The target was the small subunit ribosomal protein S12e from Nematocida.

Target sequence: MEHVAQQGEKTMTDMEAFSEMCLASIKAGGLIKGFRQVTKSIISRRAKLIILSTAINQKDMTAVIEGLTTQYGVPVAKVGTHEDIAELVRICKKDETGKTIKKAKCAVASIEDFGESSEGKKQIFAQIGL

Starting minibinder sequence: SDEEKGRAFMEALDNFESLLRFYAEFESADELRRVVERYVDEHVSDPEDRELARAVLEQLERRLRERERRQ

Modelled complex:
């Protein structure tokens, strides 16, 4: 109990926590990306958590996705940029040396299976009230 | 044409930037609903695609009605 005074205390950065959570989901085959596929994930009720970009000029996208998540009862976690989500879902293109040569954009992702539990997942859940 | 607009809507479901560009072409939520619902009824047989189209249409209608109120 005493460490959770601590209940809002972060053990890693937000992006580190998201990365750990998303990696576990990828390993379990449960990470879905892209507007069409994420929307299907929501309306089929497979989605357990939506990861959504908070980029400043994306209010219409946010409203569409949040309208769907509210209607279908799916929690939402927000991340700073489309490029940040692209890194989380591992769609950045790389050259033969492993260096990123094209930054992909991804506005939204869905977790259908979290995979193995992680401290990153716990931190994100605490931040969004789960 | 209405049919061309309906086809464009279904194609725009592939990514959000395309959907925003499609949405910007409409001033009336009623026009959007009519165009999309007719196209879905007449041309879209896959049940998941029909459900997807209608769920997205509902959200876009809400956005258009909000835009109409601001004017």
């Amino acid at each position: 109990m005493e460490h959770v005074a601590q209940q809002g205390e972060k053990t890693m950065t937000d992006m580190e926590a998201f990365s750990e959570m998303c990696l576990a989901s990828i390993k379990a085959g449960g990470l879905i990306k892209g507007f069409r596929q994420v929307t299907k994930s929501i309306i089929s009720r497979r989605a357990k958590l939506i990861i959504l970009s908070t980029a400043i000029n994306q209010k219409d996208m946010t409203a569409v996705i949040e309208g769907l998540t509210t209607q279908y009862g799916v929690p939402v976690a927000k991340v700073g940029t489309h490029e940040d989500i692209a890194e989380l879902v591992r769609i950045c293109k790389k050259d033969e040396t492993g260096k990123t040569i094209k930054k992909a954009k991804c506005a939204v992702a869905s977790i259908e299976d979290f995979g193995e539990s992680s401290e990153g997942k716990k931190q994100i859940f605490a931040q969004i009230g789960l | 044409s209405d049919e061309e607009k309906g086809r464009a809507f279904m194609e725009a479901l592939d990514n959000f930037e395309s959907l925003l560009r499609f949405y910007a072409e409409f001033e009336s939520a009623d026009e959007l609903r009519r165009v999309v619902e007719r196209y879905v009824d007449e041309h879209v047989s896959d049940p998941e695609d029909r459900e997807l189209a209608r769920a997205v249409l509902e959200q876009l209608e809400r956005r258009l009605r909000e835009r109409e109120r601001r004017q």

All structures and binding outcomes described here were computed by a model, and none was measured.

## Candidate 1

As a result of F16D/L20D/L52I, predicted affinity rose. The binder's loop residue Phe16 had rested against target Phe35 and Met61, and Leu20, in helix 2, against target Asp60. Asp16 instead hydrogen-bonded to the target backbone at Phe35 and Ala107, and Asp20 did so at Gln58 and Lys59. Exposed backbone amides suit short carboxylates, which may explain the gain, although no substitution was isolated. Ile52, in helix 4, kept the leucine's contacts with target Arg36, Thr39 and Lys40. This candidate became the reference, the design against which the next was judged.

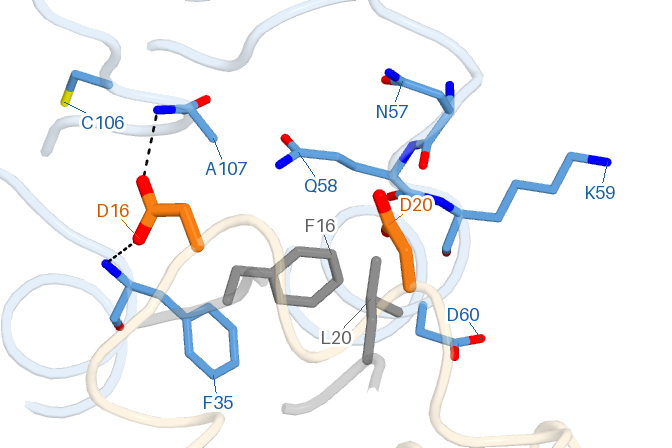
F16D and L20D near target Phe35, Gln58, Lys59 and Ala107, with old side chains gray, new ones orange and target residues blue. The close-ups each come from a single predicted structure, whose polar contacts are dashed; only those that persist from model to model count as bonds in the text.

## Candidate 2

Relative to the reference, L13V/D46G/E48Q greatly weakened the predicted association, and no reliable pose emerged. The binder's Leu13 had lain against target Phe35, while Asp46 only grazed target Arg36. Binder Glu48 had formed a salt bridge with target Lys40 that neutral glutamine could not reproduce, one plausible cause of the loss.

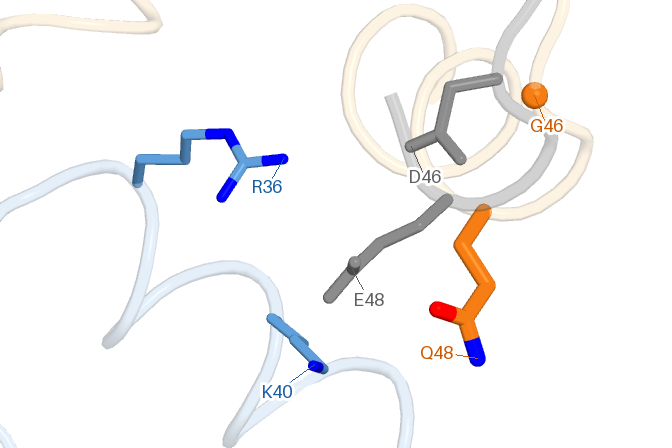
E48Q and D46G laid onto the earlier pose, beside target Arg36 and Lys40.

## Candidate 3

With Q59Y/R62H/R63Q, predicted binding moved sharply downward, and the binder could not be placed with confidence. Its Gln59 had fitted against target Val64, Gly67 and Leu68 and hydrogen-bonded to Gln71, a site where tyrosine may have been too bulky. Binder Arg63 also gave up the charge that paired with target Asp60, whereas Arg62 had made no lasting contact.

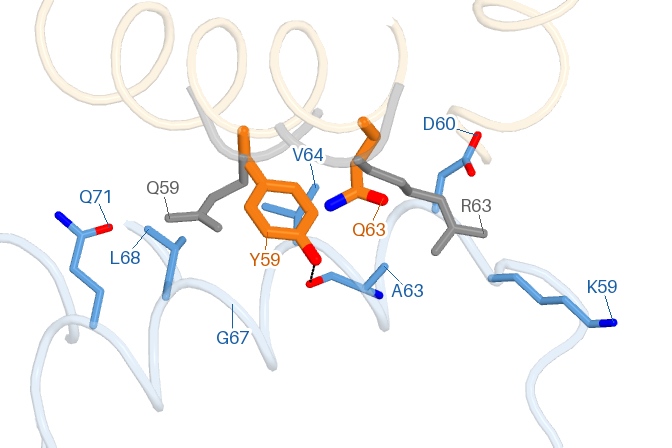
Q59Y and R63Q near target Asp60, Val64, Gly67, Leu68 and Gln71.

## Candidate 4

Under A12M/L13Q/A55D, modelled binding deteriorated severely, leaving no dependable pose. Binder Ala12 had been free of the target, but Leu13 and Ala55 had touched target Phe35 and Ile43, respectively. Placing polar groups against these hydrophobic side chains probably carried a desolvation cost, especially for the charged Asp55.

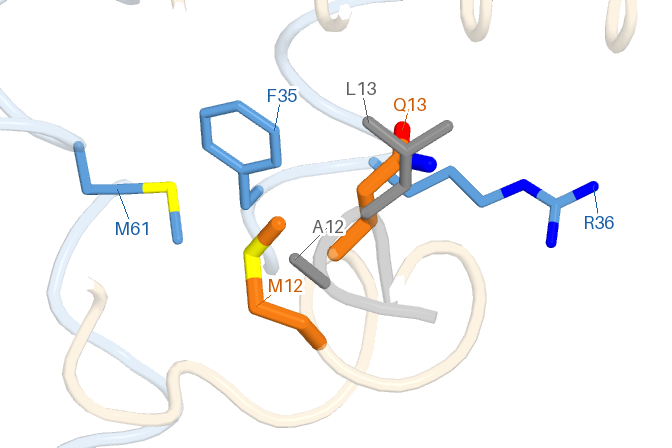
L13Q and A12M near target Phe35, Arg36 and Met61.

## Candidate 5

D14E compromised the predicted affinity. At the end of binder helix 1, glutamate kept the aspartate's salt bridge with target Arg36. However, binder Leu13 lost its backbone hydrogen bond to that arginine, and Asp16 lost its bonds to target Gln58 and Ala107. The extra methylene apparently preserved the ion pair at the expense of the neighboring loop's fit.

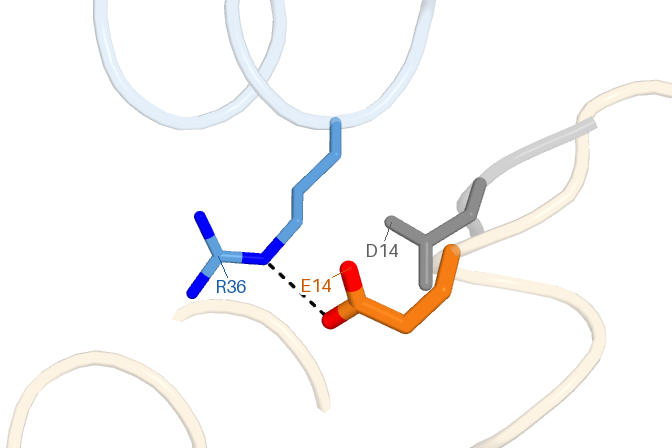
D14E beside target Arg36.

## Candidate 6

A12Y/E58L/L60M brought a decline in computed affinity from the reference. The binder's new Tyr12 and Leu58 only brushed target Phe35 and Gln71. Its Met60 met target Val64 more loosely than leucine had, and Val56 lost contact with the same valine. Poorer hydrophobic packing seemed to outweigh additions elsewhere, including a salt bridge from binder Arg67 to target Asp60.

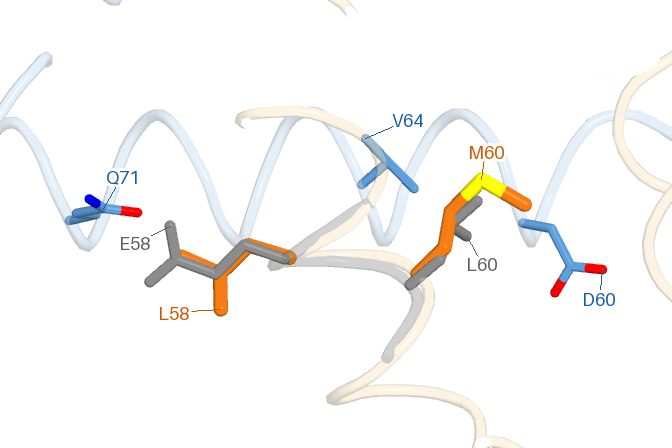
L60M and E58L near target Asp60, Val64 and Gln71.

## Candidate 7

As a result of E58N, predicted affinity was neither gained nor lost. Neither side chain at this helix 4 position engaged the target steadily, so the charge appeared dispensable. The reference was retained.

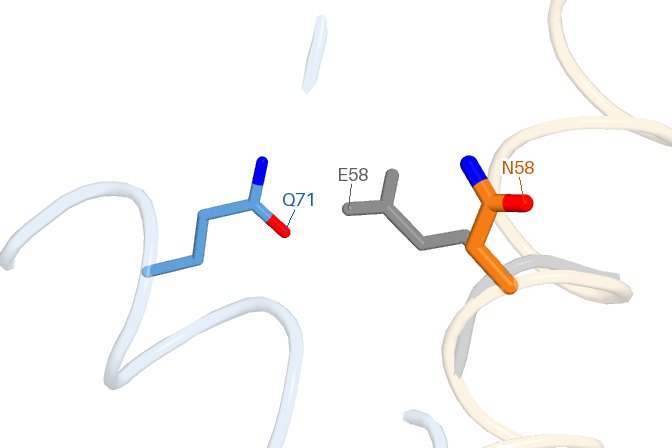
E58N near target Gln71.

## Candidate 8

Relative to the reference, R21T/E51Y/R63H did not appreciably alter the predicted association. Binder position 21 stayed clear of the target, and Tyr51 leaned on target Ile43 as glutamate had. Binder His63 replaced the salt bridge to target Asp60 with a hydrogen bond and still touched Ala63, suggesting that arginine was not essential there. None of these substitutions was carried forward.

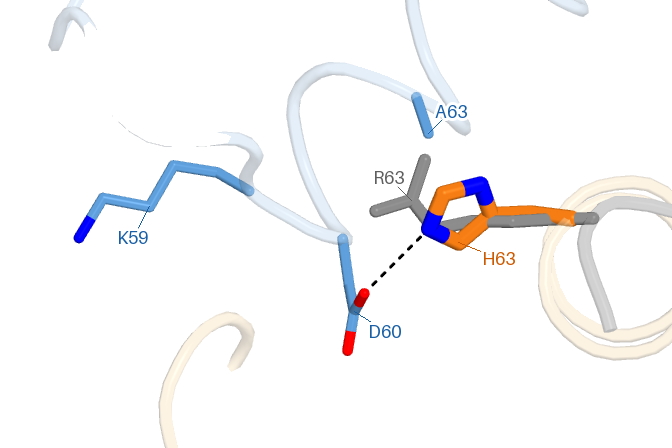
R63H beside target Lys59, Asp60 and Ala63.

## Candidate 9

D16N/I52K/E58Q sent predicted binding steeply downward, with no trustworthy pose. Asparagine at binder position 16 removed the charge from a group that had hydrogen-bonded to the target backbone. Lysine at 52 brought a positive charge to a site bordered by target Arg36 and Lys40. Either seemed a likelier cause than the change at binder position 58, which had already tolerated an amide.

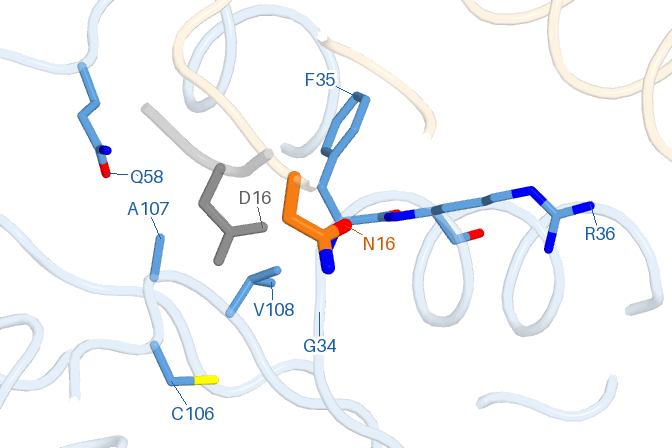
D16N laid onto the earlier pose, near target Phe35, Gln58 and Ala107.

## Candidate 10

With Y23F/E48D/V56F, modelled binding deteriorated markedly, and no convincing complex formed. Binder Val56 had nestled against target Phe35 and Val64, where an aromatic ring may not have fitted. The binder also lost the hydroxyl of Tyr23, which lay against target Asp60, and shortened the acid that reached target Lys40.

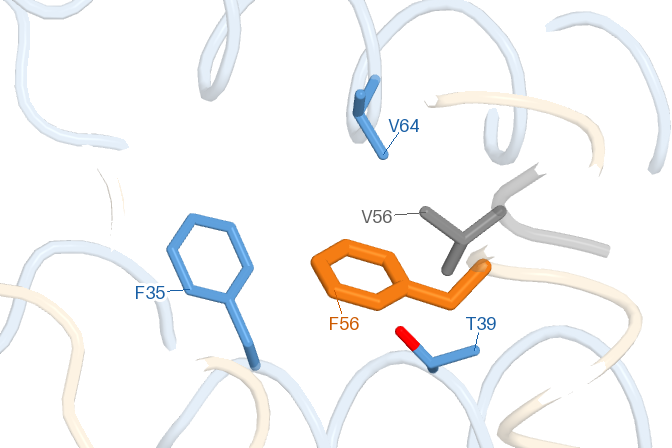
V56F near target Phe35, Thr39 and Val64.

## Candidate 11

A12P/E48I/R63Q badly compromised the predicted affinity, and the pose shifted. Binder Ile48 lost the salt bridge to target Lys40 and merely skimmed Ser44, while Gln63 traded the salt bridge with target Asp60 for a hydrogen bond to its backbone. Binder Pro12 made no steady contact but may have distorted helix 1, since Leu13 and Asp14 both lost their bonds to target Arg36.

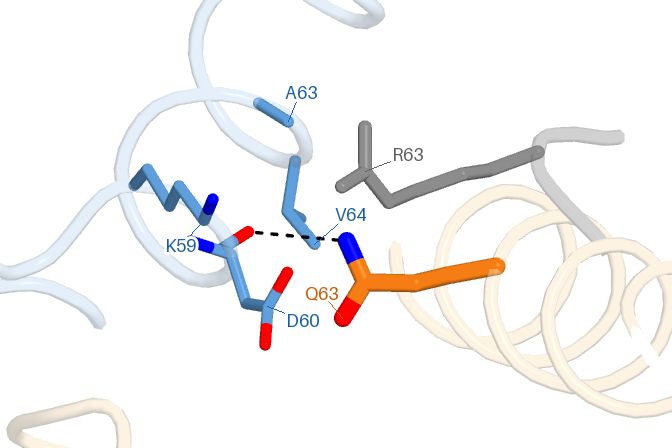
R63Q beside target Lys59, Asp60, Ala63 and Val64.

## Candidate 12

D14E/S18G/E27R gave an improvement in computed affinity and became the reference. Binder Glu14 kept the salt bridge to target Arg36, and neither position 18 nor 27 touched the target steadily. Binder Leu19 gained contact with target Val64 and Glu48 gained a bridge to target Arg36, although Leu13 loosened and Asp20 lost its hydrogen bond to target Gln58. Because D14E alone had been unfavorable, the benefit presumably depended on its companions, perhaps through glycine letting the start of helix 2 resettle.

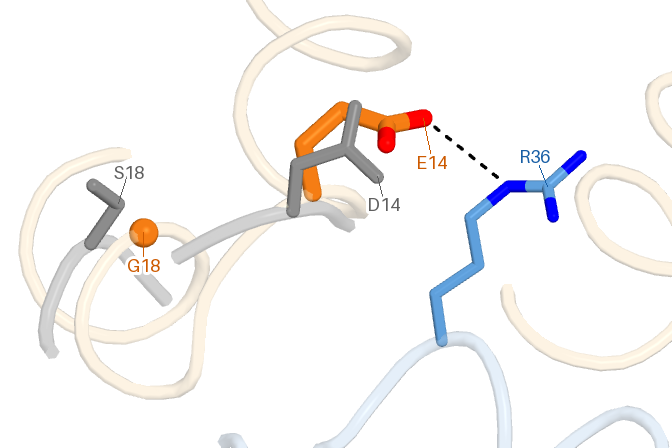
D14E and S18G, with target Arg36.

## Candidate 13

As a result of Y23A, further affinity was predicted, and this candidate became the reference. Alanine in binder helix 2 still touched target Asp60, and the only other change was that binder Asp20 stopped resting against target Lys59. The contacts did not explain the gain, though the aromatic ring was evidently unnecessary.

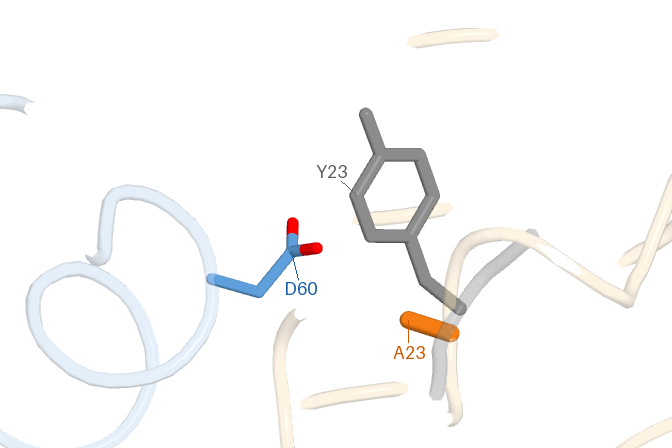
Y23A beside target Asp60.

## Candidate 14

Relative to the reference, E14P/L19M/E48K weakened the predicted association considerably. Binder Pro14 could not keep the salt bridge to target Arg36, and Lys48 put a positive charge where glutamate had paired with target Arg36 and Lys40. Binder Met19 lay against target Phe35 and Met61 instead of Val64. A new bridge from binder Glu17 to target Lys105 apparently could not offset the lost ion pairs.

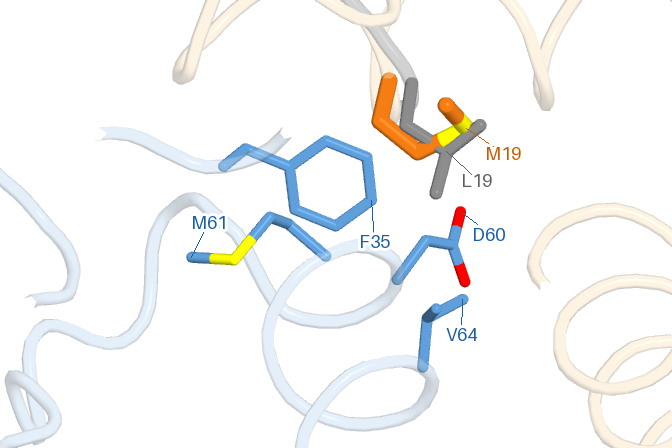
L19M near target Phe35, Asp60, Met61 and Val64.

## Candidate 15

For E48N/V56F/E58Q, the direction of predicted binding was strongly downward, and the pose could not be established. Binder Glu58 had only grazed target Gln71. More probable causes were the loss of the binder's Glu48 charge beside target Arg36 and Lys40, and renewed crowding of target Phe35 and Val64 by its Phe56.

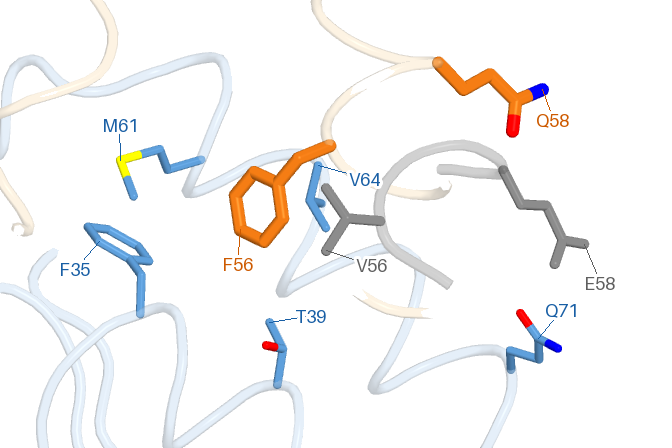
V56F and E58Q near target Phe35, Val64 and Gln71.

## Candidate 16

Under E17T/D49E/I52W, modelled binding held steady, and the reference stood. Binder Thr17 settled against target Gln58. Its Trp52 kept the isoleucine's contacts, extended to target Ile43 and hydrogen-bonded to target Thr39. Binder Glu48 lost its salt bridges, but the lengthened Glu49 now paired with both target Arg36 and Lys40, suggesting that one acid could stand in for its neighbor.

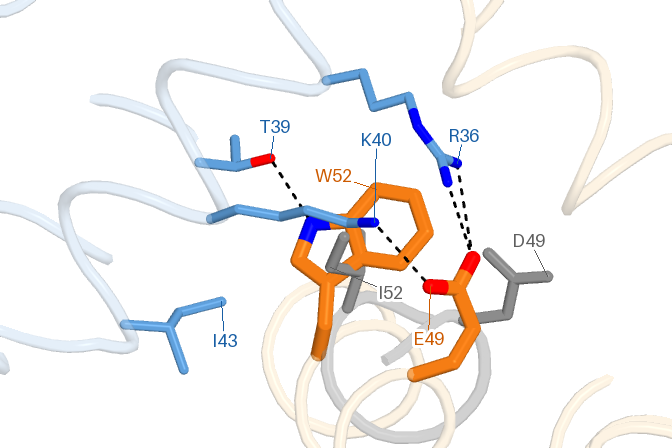
I52W and D49E beside target Arg36, Thr39, Lys40 and Ile43.

## Candidate 17

L13M left the predicted affinity essentially unaltered and was not retained. The binder's leucine had by now only a glancing contact with target Phe35 and Arg36. Methionine lay more fully against Phe35, without evident benefit.

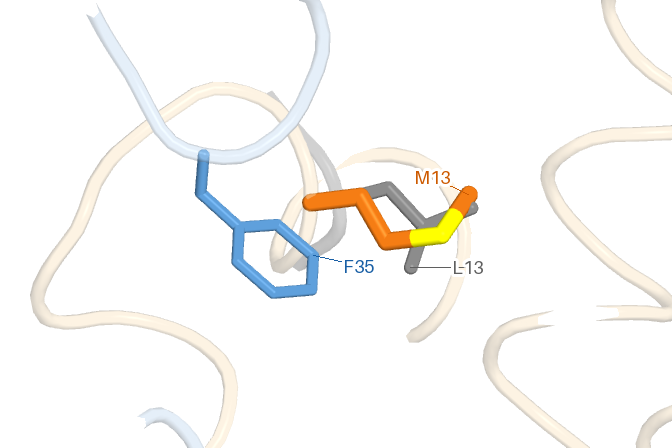
L13M beside target Phe35.

## Candidate 18

D16M/D20M/I52L produced a large decline in computed affinity, together with a shifted pose. Binder Met16 rested on target Phe35 and Met61 instead of hydrogen-bonding to the backbone of Phe35 and Ala107. Binder Met20 gave up the aspartate's bonds to the backbone of target Lys59, Asp60 and Met61 and made only faint contacts. Binder Leu52 remained against target Arg36 and Thr39. The result mirrored the first candidate and suggested that hydrophobic contact was a poor replacement for these polar anchors.

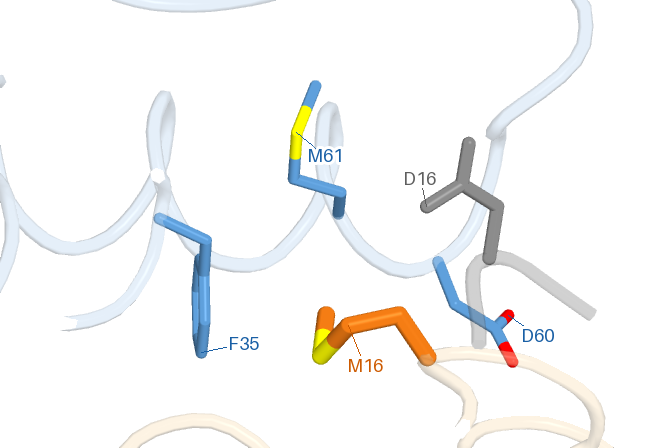
D16M near target Phe35, Asp60 and Met61, with the old binder laid onto the new pose.

## Candidate 19

As a result of L13I, predicted affinity neither rose nor fell appreciably, and the reference was kept. Binder Ile13 made firmer contact with target Phe35, and Asp16 regained a backbone hydrogen bond to target Gln58. As with methionine, added contact here seemed to matter little.

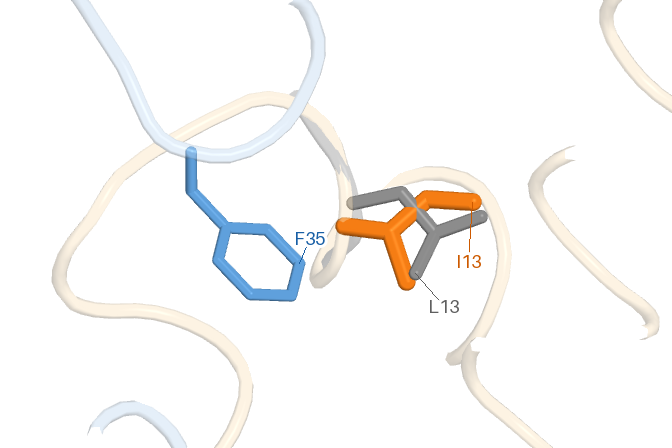
L13I beside target Phe35.

## What the predictions favored

The best design was candidate 13, which carried D14E/F16D/S18G/L20D/Y23A/E27R/L52I. It had a confidently modelled interface and was predicted to bind far better than the starting design.

Final sequence: SDEEKGRAFMEALENDEGLDRFAAEFRSADELRRVVERYVDEHVSDPEDREIARAVLEQLERRLRERERRQ

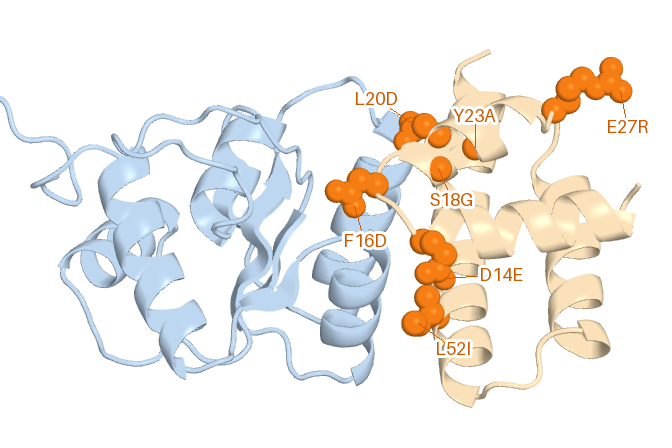
The final complex, with the target pale blue, the binder pale orange and side chains that differ from the start as orange spheres.

The predictions favored aspartates at binder positions 16 and 20, hydrogen-bonded to the target backbone at Phe35 and Ala107 and at Lys59 to Met61, even though Asp20 sat near the like charge of target Asp60. They also favored acids at binder positions 14, 48 and 49, facing target Arg36 and Lys40.

Binder helix 4 supplied most of the packing, with Ile52 against target Thr39, Ala55 against Ile43, Val56 against Phe35 and Val64, and Gln59 reaching Leu68 and Gln71. Binder Leu19 and Leu60 also covered target Val64, while Arg63 and Arg67 paired with target Asp60. Alanine was preferred to tyrosine at binder position 23, and the model tolerated methionine or isoleucine at 13, tryptophan at 52, asparagine at 58 and histidine at 63.

The changes to avoid were less certain, because most came in groups. In the binder, they included replacing the backbone-binding aspartates, removing acid or adding positive charge opposite target Arg36 and Lys40, burying a charge at 55, and placing aromatic rings at 56 or 59.